An aspartate in a strand of the target sits where two loops of the antibody's heavy chain meet. Around it the surface is mixed: more acids, a few arginines, and some greasy side chains between them. The target is a lipoyl-binding domain-containing protein from Levilactobacillus, and the binder is an antibody Fv. All structures and binding effects here are calculated estimates that only experiments could confirm.

Target sequence: MWWEQRHAIYRLGITSDAIQQLGKISFAELLVEPDQVLDQDQDILEVESDKTVQNFKTPFEGTVVDVNHFLVENPDAINSNRQLENWVLDIRIDFD
Starting Fv, heavy chain (HC) then light chain (LC): VH: EVQLQESGTELVKPGASVKISCKASGYNSTNHVLHWVKQRPEQGLEWIGYIAPRKGKAKYNEKFKVKATLTADQSSSTAYMQLNSLTSEDSAVYFCKRDSSTKERREYWGQGTTLTVSS VL: DIELTQSPSSLSASLGGKVTITCKASQDVGKYLGWYQHKPGKGPRLLIHYTNRLAPGIPSRFRGSGSGRDYSFSISNLEGGDIATYYCLQYYYPSTFGGGTKLEIK

This is the structural model for those sequences.
């Protein structure tokens, strides 16, 4: 997962290396939703390709602020190198 | 299917305390924060804070840090807000709320609890 | 706490018209700002989040813009169902609401 700090909130997305390894995407499912409290390394996205099923994990413990609903509706966005399209969720680290 | 059911209307005297409840159903409430909002007709909406039931921790707006205490009981899926040292400024409608789910794509609000503080 | 100064406090407009409401934050909120519609007897409804993203099911005649401390919200092609009070909310922690704008439609 790549991440980008947006003030007090972090945006998480899928790295170029992970995108290249996935192959043809047939299905994607967000496993979390806004206001959900996540633990470090908790699964946040499940992706199914013609090669594998892969889960992506959060590197941070925190609270989900926003999710990319477009990503689930358009699984091809996962293969994009554009961070505006391949981001997964915004997380706030609220509890130290 | 997601529902937030608040406790009933309260009439209390100045200086007392009150505990408002919000019972969650239709989702796993232990894994989600629950927000509390104060509404007064002329002062509008004010965010009080939120509680993370599984962590047992809350965050507060500075204005409410002393006034309000947020707690949760995971076994009953119920969150609580205690308001202390009540004054007429605490007379308001209090909502609990949860952000939108990915499936239903709308926020969920309790029906509101009307608190009246009168001498 | 971050204060949000919302302007105007009330306004009146015609069906089919357009209105614009502004929200000024006491400090930079990083575009973590949303807009809510509130009608009496109902809970508030989220219209826009992250400055300019429509909530699911919200028509594109609702629009948001801004950055830093200065944000605006507009409604085009006004309908009778748009009679409500509108609030901005910043969710750069801790959250705060604006003072509200009452909209009347003639």
């Amino acid at each position: 997962m790549w991440w980008e700090q947006r003030h007090a909130i972090y945006r998480l997305g899928i790295t170029s290396d992970a995108i290249q390894q996935l192959g043809k995407i047939s299905f994607a499912e967000l496993l979390v939703e806004p206001d959900q409290v996540l633990d470090q390394d908790q699964d946040i996205l499940e992706v199914e390709s013609d090669k594998t099923v892969q889960n992506f994990k959060t590197p941070f413990e925190g609270t989900v602020v926003d999710v990319n609903h477009f990503l689930v509706e358009n699984p091809d966005a996962i293969n994009s190198n554009r961070q505006l399209e391949n981001w997964v969720l915004d997380i706030r680290i609220d509890f130290d | 299917e997601v529902q937030l059911q608040e406790s009933g209307t309260e009439l209390v005297k100045p200086g007392a305390s009150v505990k408002i409840s919000c019972k969650a159903s239709g989702y796993n409430s232990t894994n989600h924060v629950l927000h509390w909002v104060k509404q007064r007709p002329e002062q509008g909406l004010e965010w009080i804070g939120y509680i993370a039931p599984r962590k047992g921790k809350a965050k507060y707006n500075e204005k409410f840090k002393v006034k309000a205490t947020l707690t949760a009981d995971q076994s009953s899926s119920t969150a609580y807000m205690q308001l202390n040292s009540l004054t007429s400024e605490d007379s308001a409608v209090y909502f609990c709320k949860r952000d939108s789910s990915t499936k239903e794509r709308r926020e969920y609000w309790g029906q509101g609890t009307t608190l009246t503080v009168s001498s | 706490d971050i204060e949000l100064t919302q302007s105007p406090s009330s306004l009146s407009a015609s069906l089919g018209g357009k209105v614009t409401i502004t929200c000024k934050a006491s400090q930079d909120v990083g575009k973590y700002l949303g807009w809510y519609q509130h009608k009496p007897g109902k809970g508030p409804r989220l219209l826009i989040h992250y400055t300019n993203r429509l909530a699911p099911g919200i028509p594109s005649r609702f629009r948001g813009s801004g950055s830093g401390r200065d944000y605006s919200f507009s409604i085009s092609n006004l309908e009778g169902g748009d009679i409500a009070t509108y609030y901005c909310l910043q969710y750069y922690y801790p959250s705060t609401f604006g003072g509200g704008t009452k909209l009347e439609i003639k």

Residues are numbered sequentially along each chain. That aspartate is target D35. At the start, HC H32, V33, H35 and D99 all meet it. HC Y50, A52, K57 and K59 gather around target F95, while the LC faces target R6, H7, I9, V65, D66 and R92. Each variant below changes the best design so far; guess before reading on.

What happens with HC N31Q + LC Y92R? HC N31, in CDR-H1, pairs backbone to backbone with target V37. LC Y92, in CDR-L3, rests against target H7 and A8.

Prediction: the variant is predicted to diminish binding, so the start stays in place. Neither new side chain has a reliably modelled position. One possible reason is that R92 of the LC brings positive charge close to target R6 and R92.

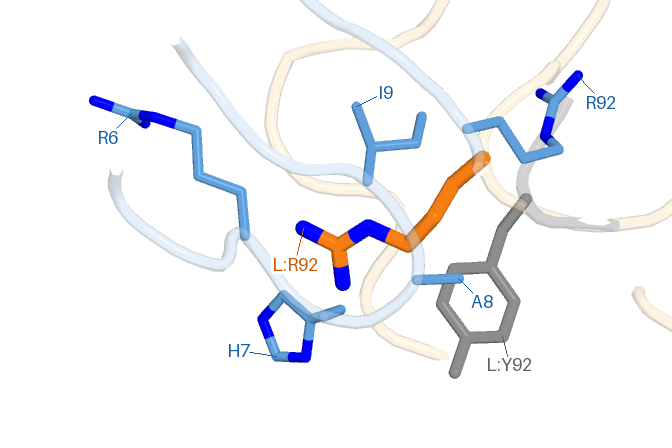
Close-up of LC Y92R with target R6, H7, A8, I9 and R92; the old side chain is gray, the new one orange and the target blue. Each close-up shows one of several predicted models, with close polar atoms joined by dashes; the text follows the consensus of the predictions, so the two can differ.

Can aromatics replace two arginines, in HC R54W + HC R98Y + LC D28T? HC R54 hydrogen-bonds to the backbone of target V37 and forms a salt bridge with D39. HC R98 forms one with E33. LC D28 only grazes H7.

Prediction: this variant is predicted to diminish binding greatly, and it is set aside. Its contacts cannot be read with confidence. The bulk of tryptophan, along with the lost charge, may suit the surroundings of target D39 poorly, but the edits are not separated.

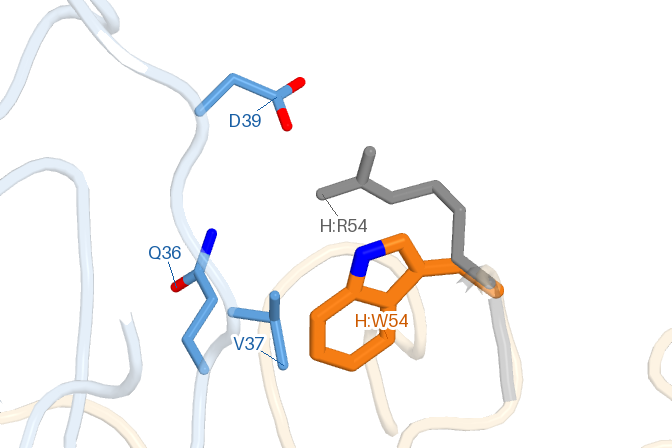
Close-up of HC R54W, laid onto the earlier design's pose, with target Q36, V37 and D39.

What if HC R98, still bridged to target E33, becomes greasy, in HC R98I + LC G30T? LC G30 lies at the margin, just reaching H7.

Prediction: binding is predicted to diminish, and the start remains the best design so far. HC I98 finds no lasting partner, and LC T30 still only reaches H7. Nearby, HC D99 loses its backbone hydrogen bond to D35 and T102 its contact with E33. Isoleucine has no charge to offer acidic E33, which may contribute.

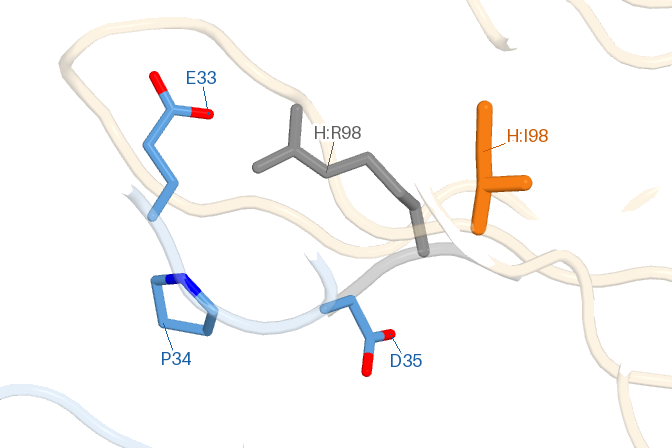
Close-up of HC R98I with target E33, P34 and D35.

Does a neutral side chain help beside target D35? The variant is HC D99N + LC R53K + LC Y92F. HC D99 touches P34 and D35 and bonds to D35 through its backbone, yet its negative charge lies near D35's own. LC R53 bridges D66 but sits near R11, and LC Y92 covers H7 and A8.

Prediction: binding is predicted to hold about level, so these edits are not kept. HC N99 adds a side-chain hydrogen bond to D35. LC F92 reaches R6, H7 and I9, with a backbone hydrogen bond to R92, while LC K53 loses its partner. Such gains and losses may offset each other.

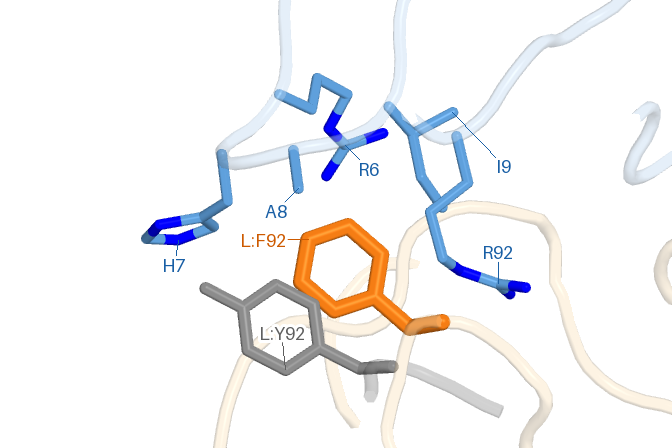
Close-up of LC Y92F with target R6, H7, A8, I9 and R92.

And if HC D99 becomes aromatic, in HC N31D + HC D99Y? HC N31 still pairs with the V37 backbone, and D99 still sits close to D35 with a like charge.

Prediction: the pair is predicted to boost binding, and both edits carry forward. HC D31 keeps the backbone pairing, and Y99 spreads over E33, P34 and D35. Removing a negative charge beside D35 is a likely help, though the share due to N31D is unknown.

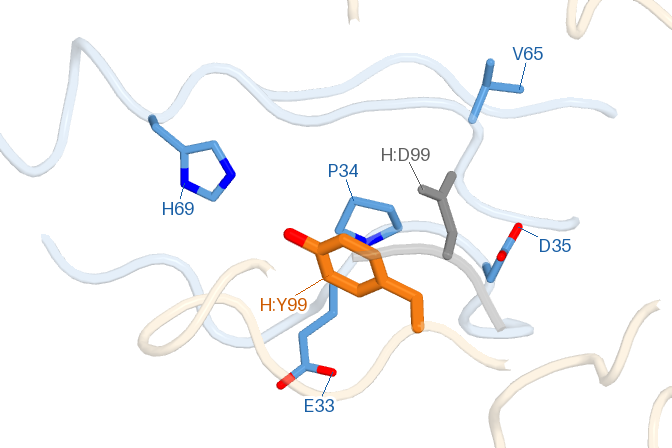
Close-up of HC D99Y with target E33, P34, D35, V65 and H69.

Is that tyrosine's ring essential? Consider HC Y99L + HC S101T + LC Y91D. HC Y99 covers E33, P34 and D35; HC S101 makes a backbone hydrogen bond to E33. LC Y91 lies against V65, hydrogen-bonds to D66 and bonds to R92 through its backbone.

Prediction: binding is predicted to stay roughly unchanged, and the edits are dropped. HC L99 still covers P34 and D35, T101 merely grazes E33, and LC D91 keeps only the backbone bond. HC R105 also loses H69 and E73. More contacts go than come, so they do not explain the level result.

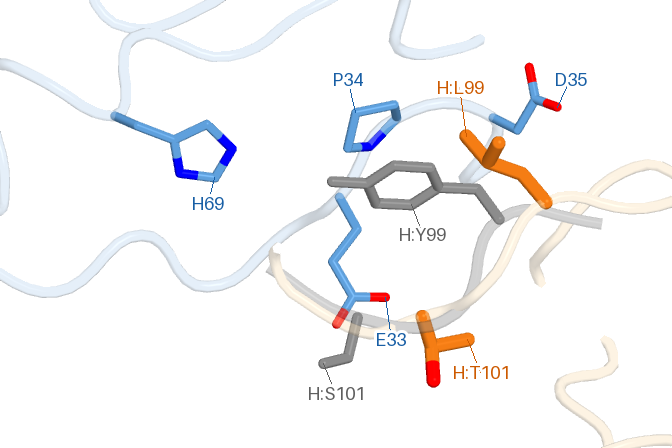
Close-up of HC Y99L + HC S101T with target E33, P34, D35 and H69.

How much do the LC tyrosines matter, in HC T102R + LC Y92I + LC Y93Q? LC Y92 now touches H7 and I9, LC Y93 lies on R92, and HC T102 just brushes E33.

Prediction: no real change in binding is predicted, and the best design so far stands. LC I92 keeps H7, LC Q93 keeps R92, and HC R102 still only brushes E33. LC H49 and Y91 lose hydrogen bonds to D66. Isoleucine, also nonpolar, may preserve enough of the contact at 92.

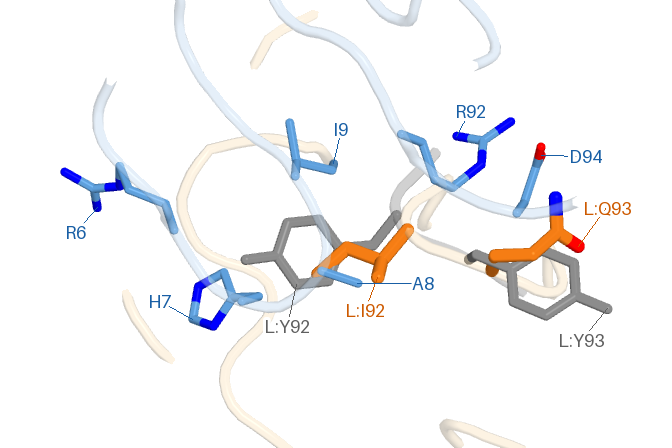
Close-up of LC Y92I + LC Y93Q with target R6, H7, A8, I9, R92 and D94.

Can the centre of CDR-H1 take a charge, in HC V33K + HC T102K + HC R105T? HC V33 pairs with D35 backbone to backbone and rests against it. HC T102 grazes E33; HC R105 touches H69 and bridges E73.

Prediction: the variant is predicted to diminish binding by a wide margin and goes no further. HC K33 touches D35, V37 and T63 and hydrogen-bonds to T63, but the backbone pairing is gone. HC T105 loses the E73 bridge. K33's positive charge near target R92 is a plausible part of the cost.

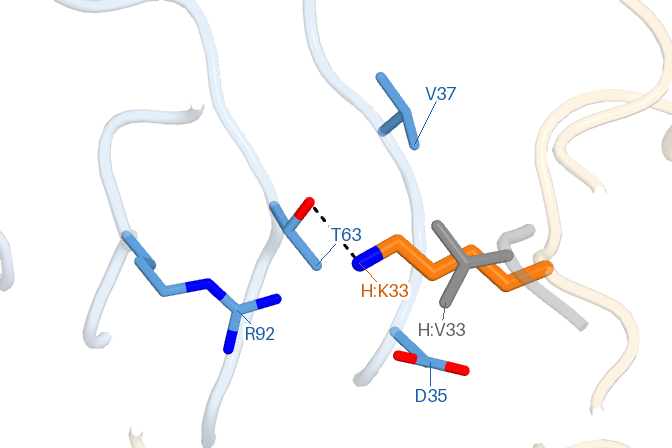
Close-up of HC V33K with target D35, V37, T63 and R92.

What follows from HC H32F + HC Y99N + LC S95Y? HC H32 hydrogen-bonds to E33 and touches D35 and Q36. HC Y99 covers E33, P34 and D35, and LC S95 has no steady contact.

Prediction: together these are predicted to boost binding, and all three are carried forward. HC F32 gives up the hydrogen bond but covers E33, D35 and Q36. HC N99 bonds to D35 through both backbone and side chain, LC Y95 grazes D35 and R92, and HC R98 again bridges E33. A neutral, polar asparagine plausibly suits D35, but the credit is shared.

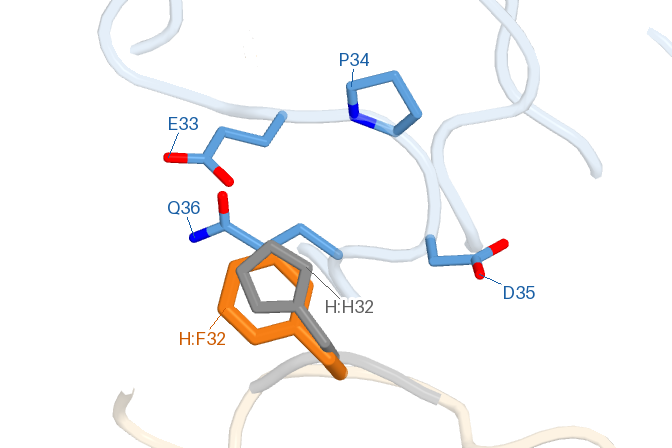
Close-up of HC H32F with target E33, P34, D35 and Q36.

Can three tyrosines go at once, in HC Y50I + LC Y32G + LC Y92M? HC Y50 hydrogen-bonds to R92 and D94 and rests on F95. LC Y32 bonds to R6 and D90 and covers I9 and V65. LC Y92 touches R6, H7 and I9.

Prediction: binding is predicted to diminish severely, and the edits are rejected. No new contact is modelled reliably. Isoleucine and glycine cannot supply the side-chain hydrogen bonds of the tyrosines they replace, a likely part of the loss.

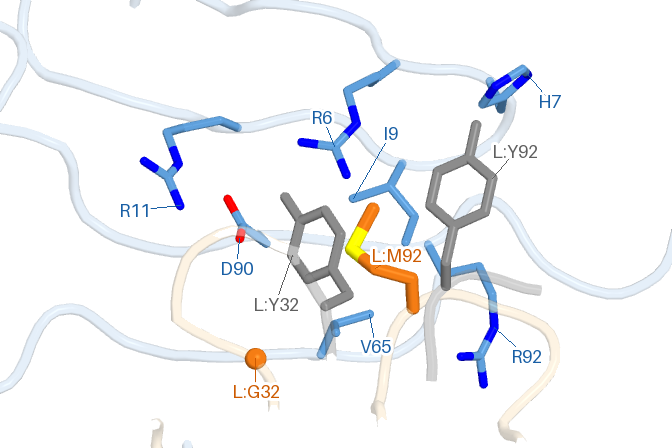
Close-up of LC Y92M + LC Y32G with target R6, H7, I9, R11, V65, D90 and R92.

What if LC 32 stays polar, in HC R98Y + LC Y32N + LC Y92L? HC R98 bridges E33; the two LC tyrosines hold the contacts just described.

Prediction: binding is predicted to come out about even, so nothing is kept. HC Y98 finds no steady partner, LC N32 retains a hydrogen bond to R6, and LC L92 keeps R6, I9 and the backbone bond to R92. HC K59 gains a salt bridge with D94, which may offset the one lost at E33.

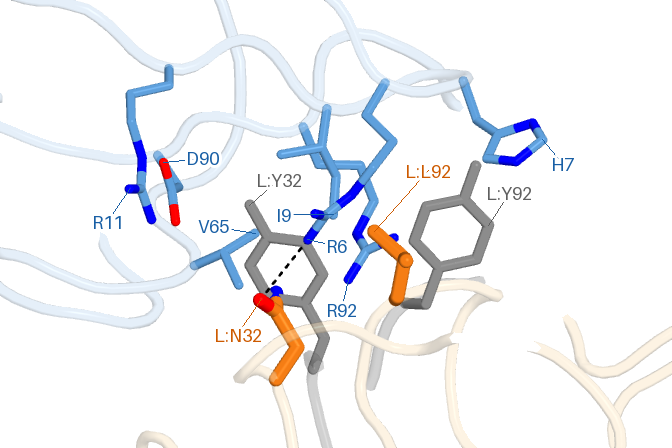
Close-up of LC Y92L + LC Y32N with target R6, H7, I9, R11, V65, D90 and R92.

Would a larger aromatic serve at HC 50, in HC F32Y + HC Y50W + LC Y50S? HC F32 covers E33, D35 and Q36. HC Y50 bonds to R92 and D94, and LC Y50 bonds to R11.

Prediction: this variant is predicted to diminish binding strongly and is left behind. HC Y32 adds a hydrogen bond to E33, and LC S50 switches to D66. HC W50 touches D94 and F95 but loses both of Y50's hydrogen bonds, a possible reason for the drop.

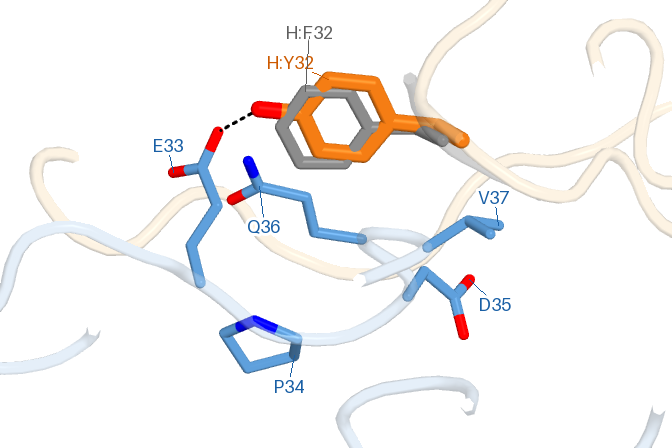
Close-up of HC F32Y with target E33, P34, D35, Q36 and V37.

Is there room for more grease near F95, in HC A52L + LC Y92F? HC A52 rests against F95. LC Y92 touches R6, H7 and I9 and hydrogen-bonds to R6's backbone.

Prediction: the variant is predicted to diminish binding, and the best design so far is unchanged. HC L52 shifts to T63, while K55 loses V37 and its D39 bridge. LC F92 gives up only the bond to R6's backbone. Leucine's extra size may disturb its neighbours.

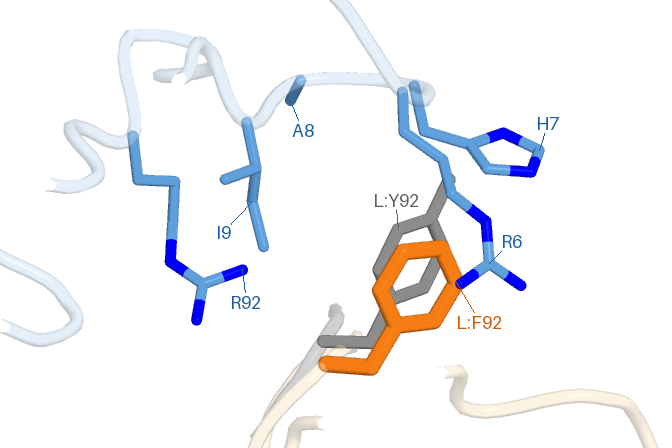
Close-up of LC Y92F with target R6, H7, A8, I9 and R92.

Does the same leucine fare differently in HC A52L + HC E104G? HC A52 still rests on F95, and E104 has no steady contact.

Prediction: binding is again predicted to diminish, and neither edit is kept. HC L52 reaches V37 and F95, and G104 grazes H69, yet K55 loses the same contacts as before. That repeat makes leucine's size a reasonable suspect.

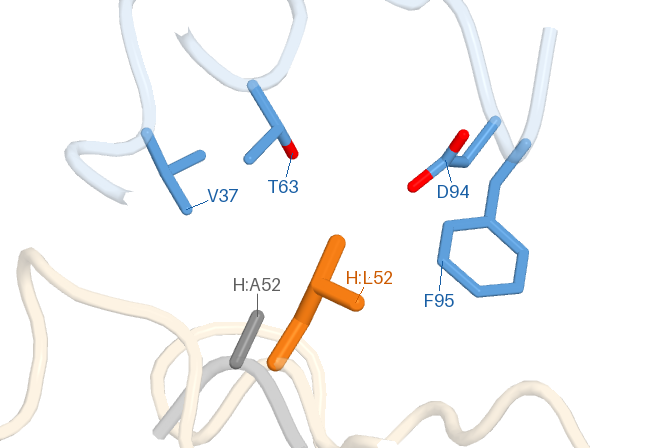
Close-up of HC A52L with target V37, T63, D94 and F95.

What does LC Y92F do in other company, in HC N28V + LC Y92F + LC Y93N? HC N28 has no steady contact, LC Y92 holds R6, H7 and I9, and LC Y93 grazes A8.

Prediction: the trio is predicted to boost binding and becomes the best design so far. HC V28 still touches nothing steadily, LC F92 keeps its packing and its backbone bond to R92, and LC N93 grazes R92. In CDR-H3, K97 now bridges D35 and N99 bonds to P34's backbone, though R98 loses E33. Opposite charges at K97 and D35 may help; the contacts do not show which edit matters.

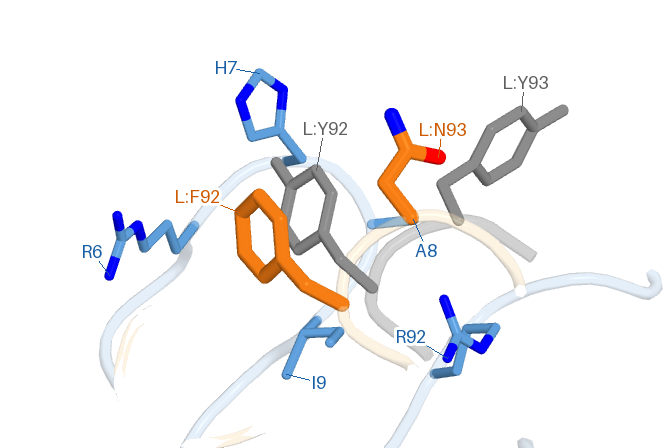
Close-up of LC Y92F + LC Y93N with target R6, H7, A8, I9 and R92.

Is the HC R54 bridge indispensable, in HC R54S + LC V29I + LC R53K? HC R54 holds V37's backbone and D39, LC R53 bridges E73, and LC V29 touches nothing steadily.

Prediction: binding is predicted to remain near level, and the edits are not adopted. HC S54 only grazes V37, and LC K53 and I29 have no steady contact. LC D28 loses R6, while HC D31 gains a hydrogen bond to Q36, perhaps a partial offset.

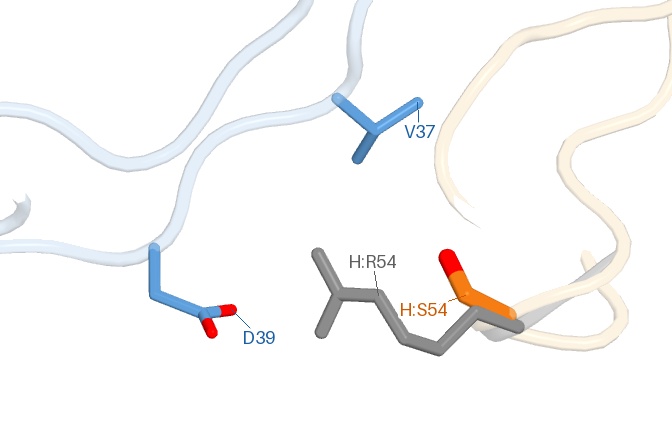
Close-up of HC R54S with target V37 and D39.

The overall best is therefore the variant that brought in HC N28V + LC Y92F + LC Y93N, on top of HC N31D, H32F and D99N and LC S95Y. It is predicted to bind far better than the start, with moderate confidence in its modelled interface.

Final Fv, HC then LC: VH: EVQLQESGTELVKPGASVKISCKASGYVSTDFVLHWVKQRPEQGLEWIGYIAPRKGKAKYNEKFKVKATLTADQSSSTAYMQLNSLTSEDSAVYFCKRNSSTKERREYWGQGTTLTVSS VL: DIELTQSPSSLSASLGGKVTITCKASQDVGKYLGWYQHKPGKGPRLLIHYTNRLAPGIPSRFRGSGSGRDYSFSISNLEGGDIATYYCLQYFNPYTFGGGTKLEIK

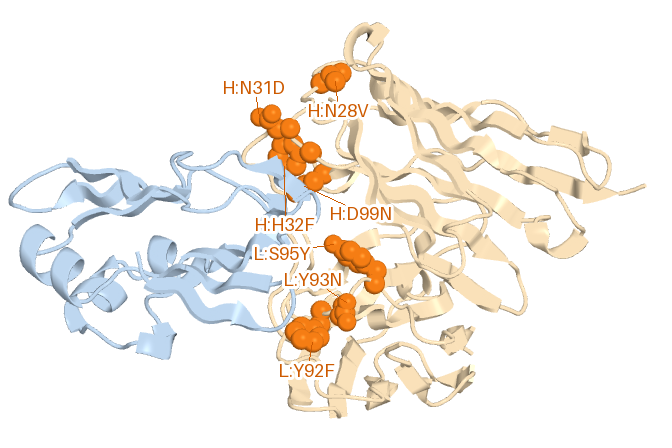
The whole final complex, target pale blue and binder pale orange, with side chains that differ from the start as orange spheres.

What does this target want? Around D35, the predictions favor an uncharged HC 33 that keeps its backbone pairing, and a neutral residue at HC 99; tyrosine, leucine and asparagine all appear in variants that hold or gain. An aromatic at HC 32 fits alongside E33 and Q36. Near F95 and D94, they favor keeping HC Y50 and a small HC A52: both variants replacing Y50 fall far, and both with A52L fall, though always with other edits. HC K55 is worth protecting for D39 and E61.

On the LC side, position 92 favors an uncharged, nonpolar or aromatic side chain against H7 and I9, with phenylalanine in the final design; arginine there is best avoided. LC 32 seems to need a side chain able to hydrogen-bond. The arginines at HC 54 and HC 98 are less clear: some replacements hold level, others fall, so bulky or greasy ones deserve caution.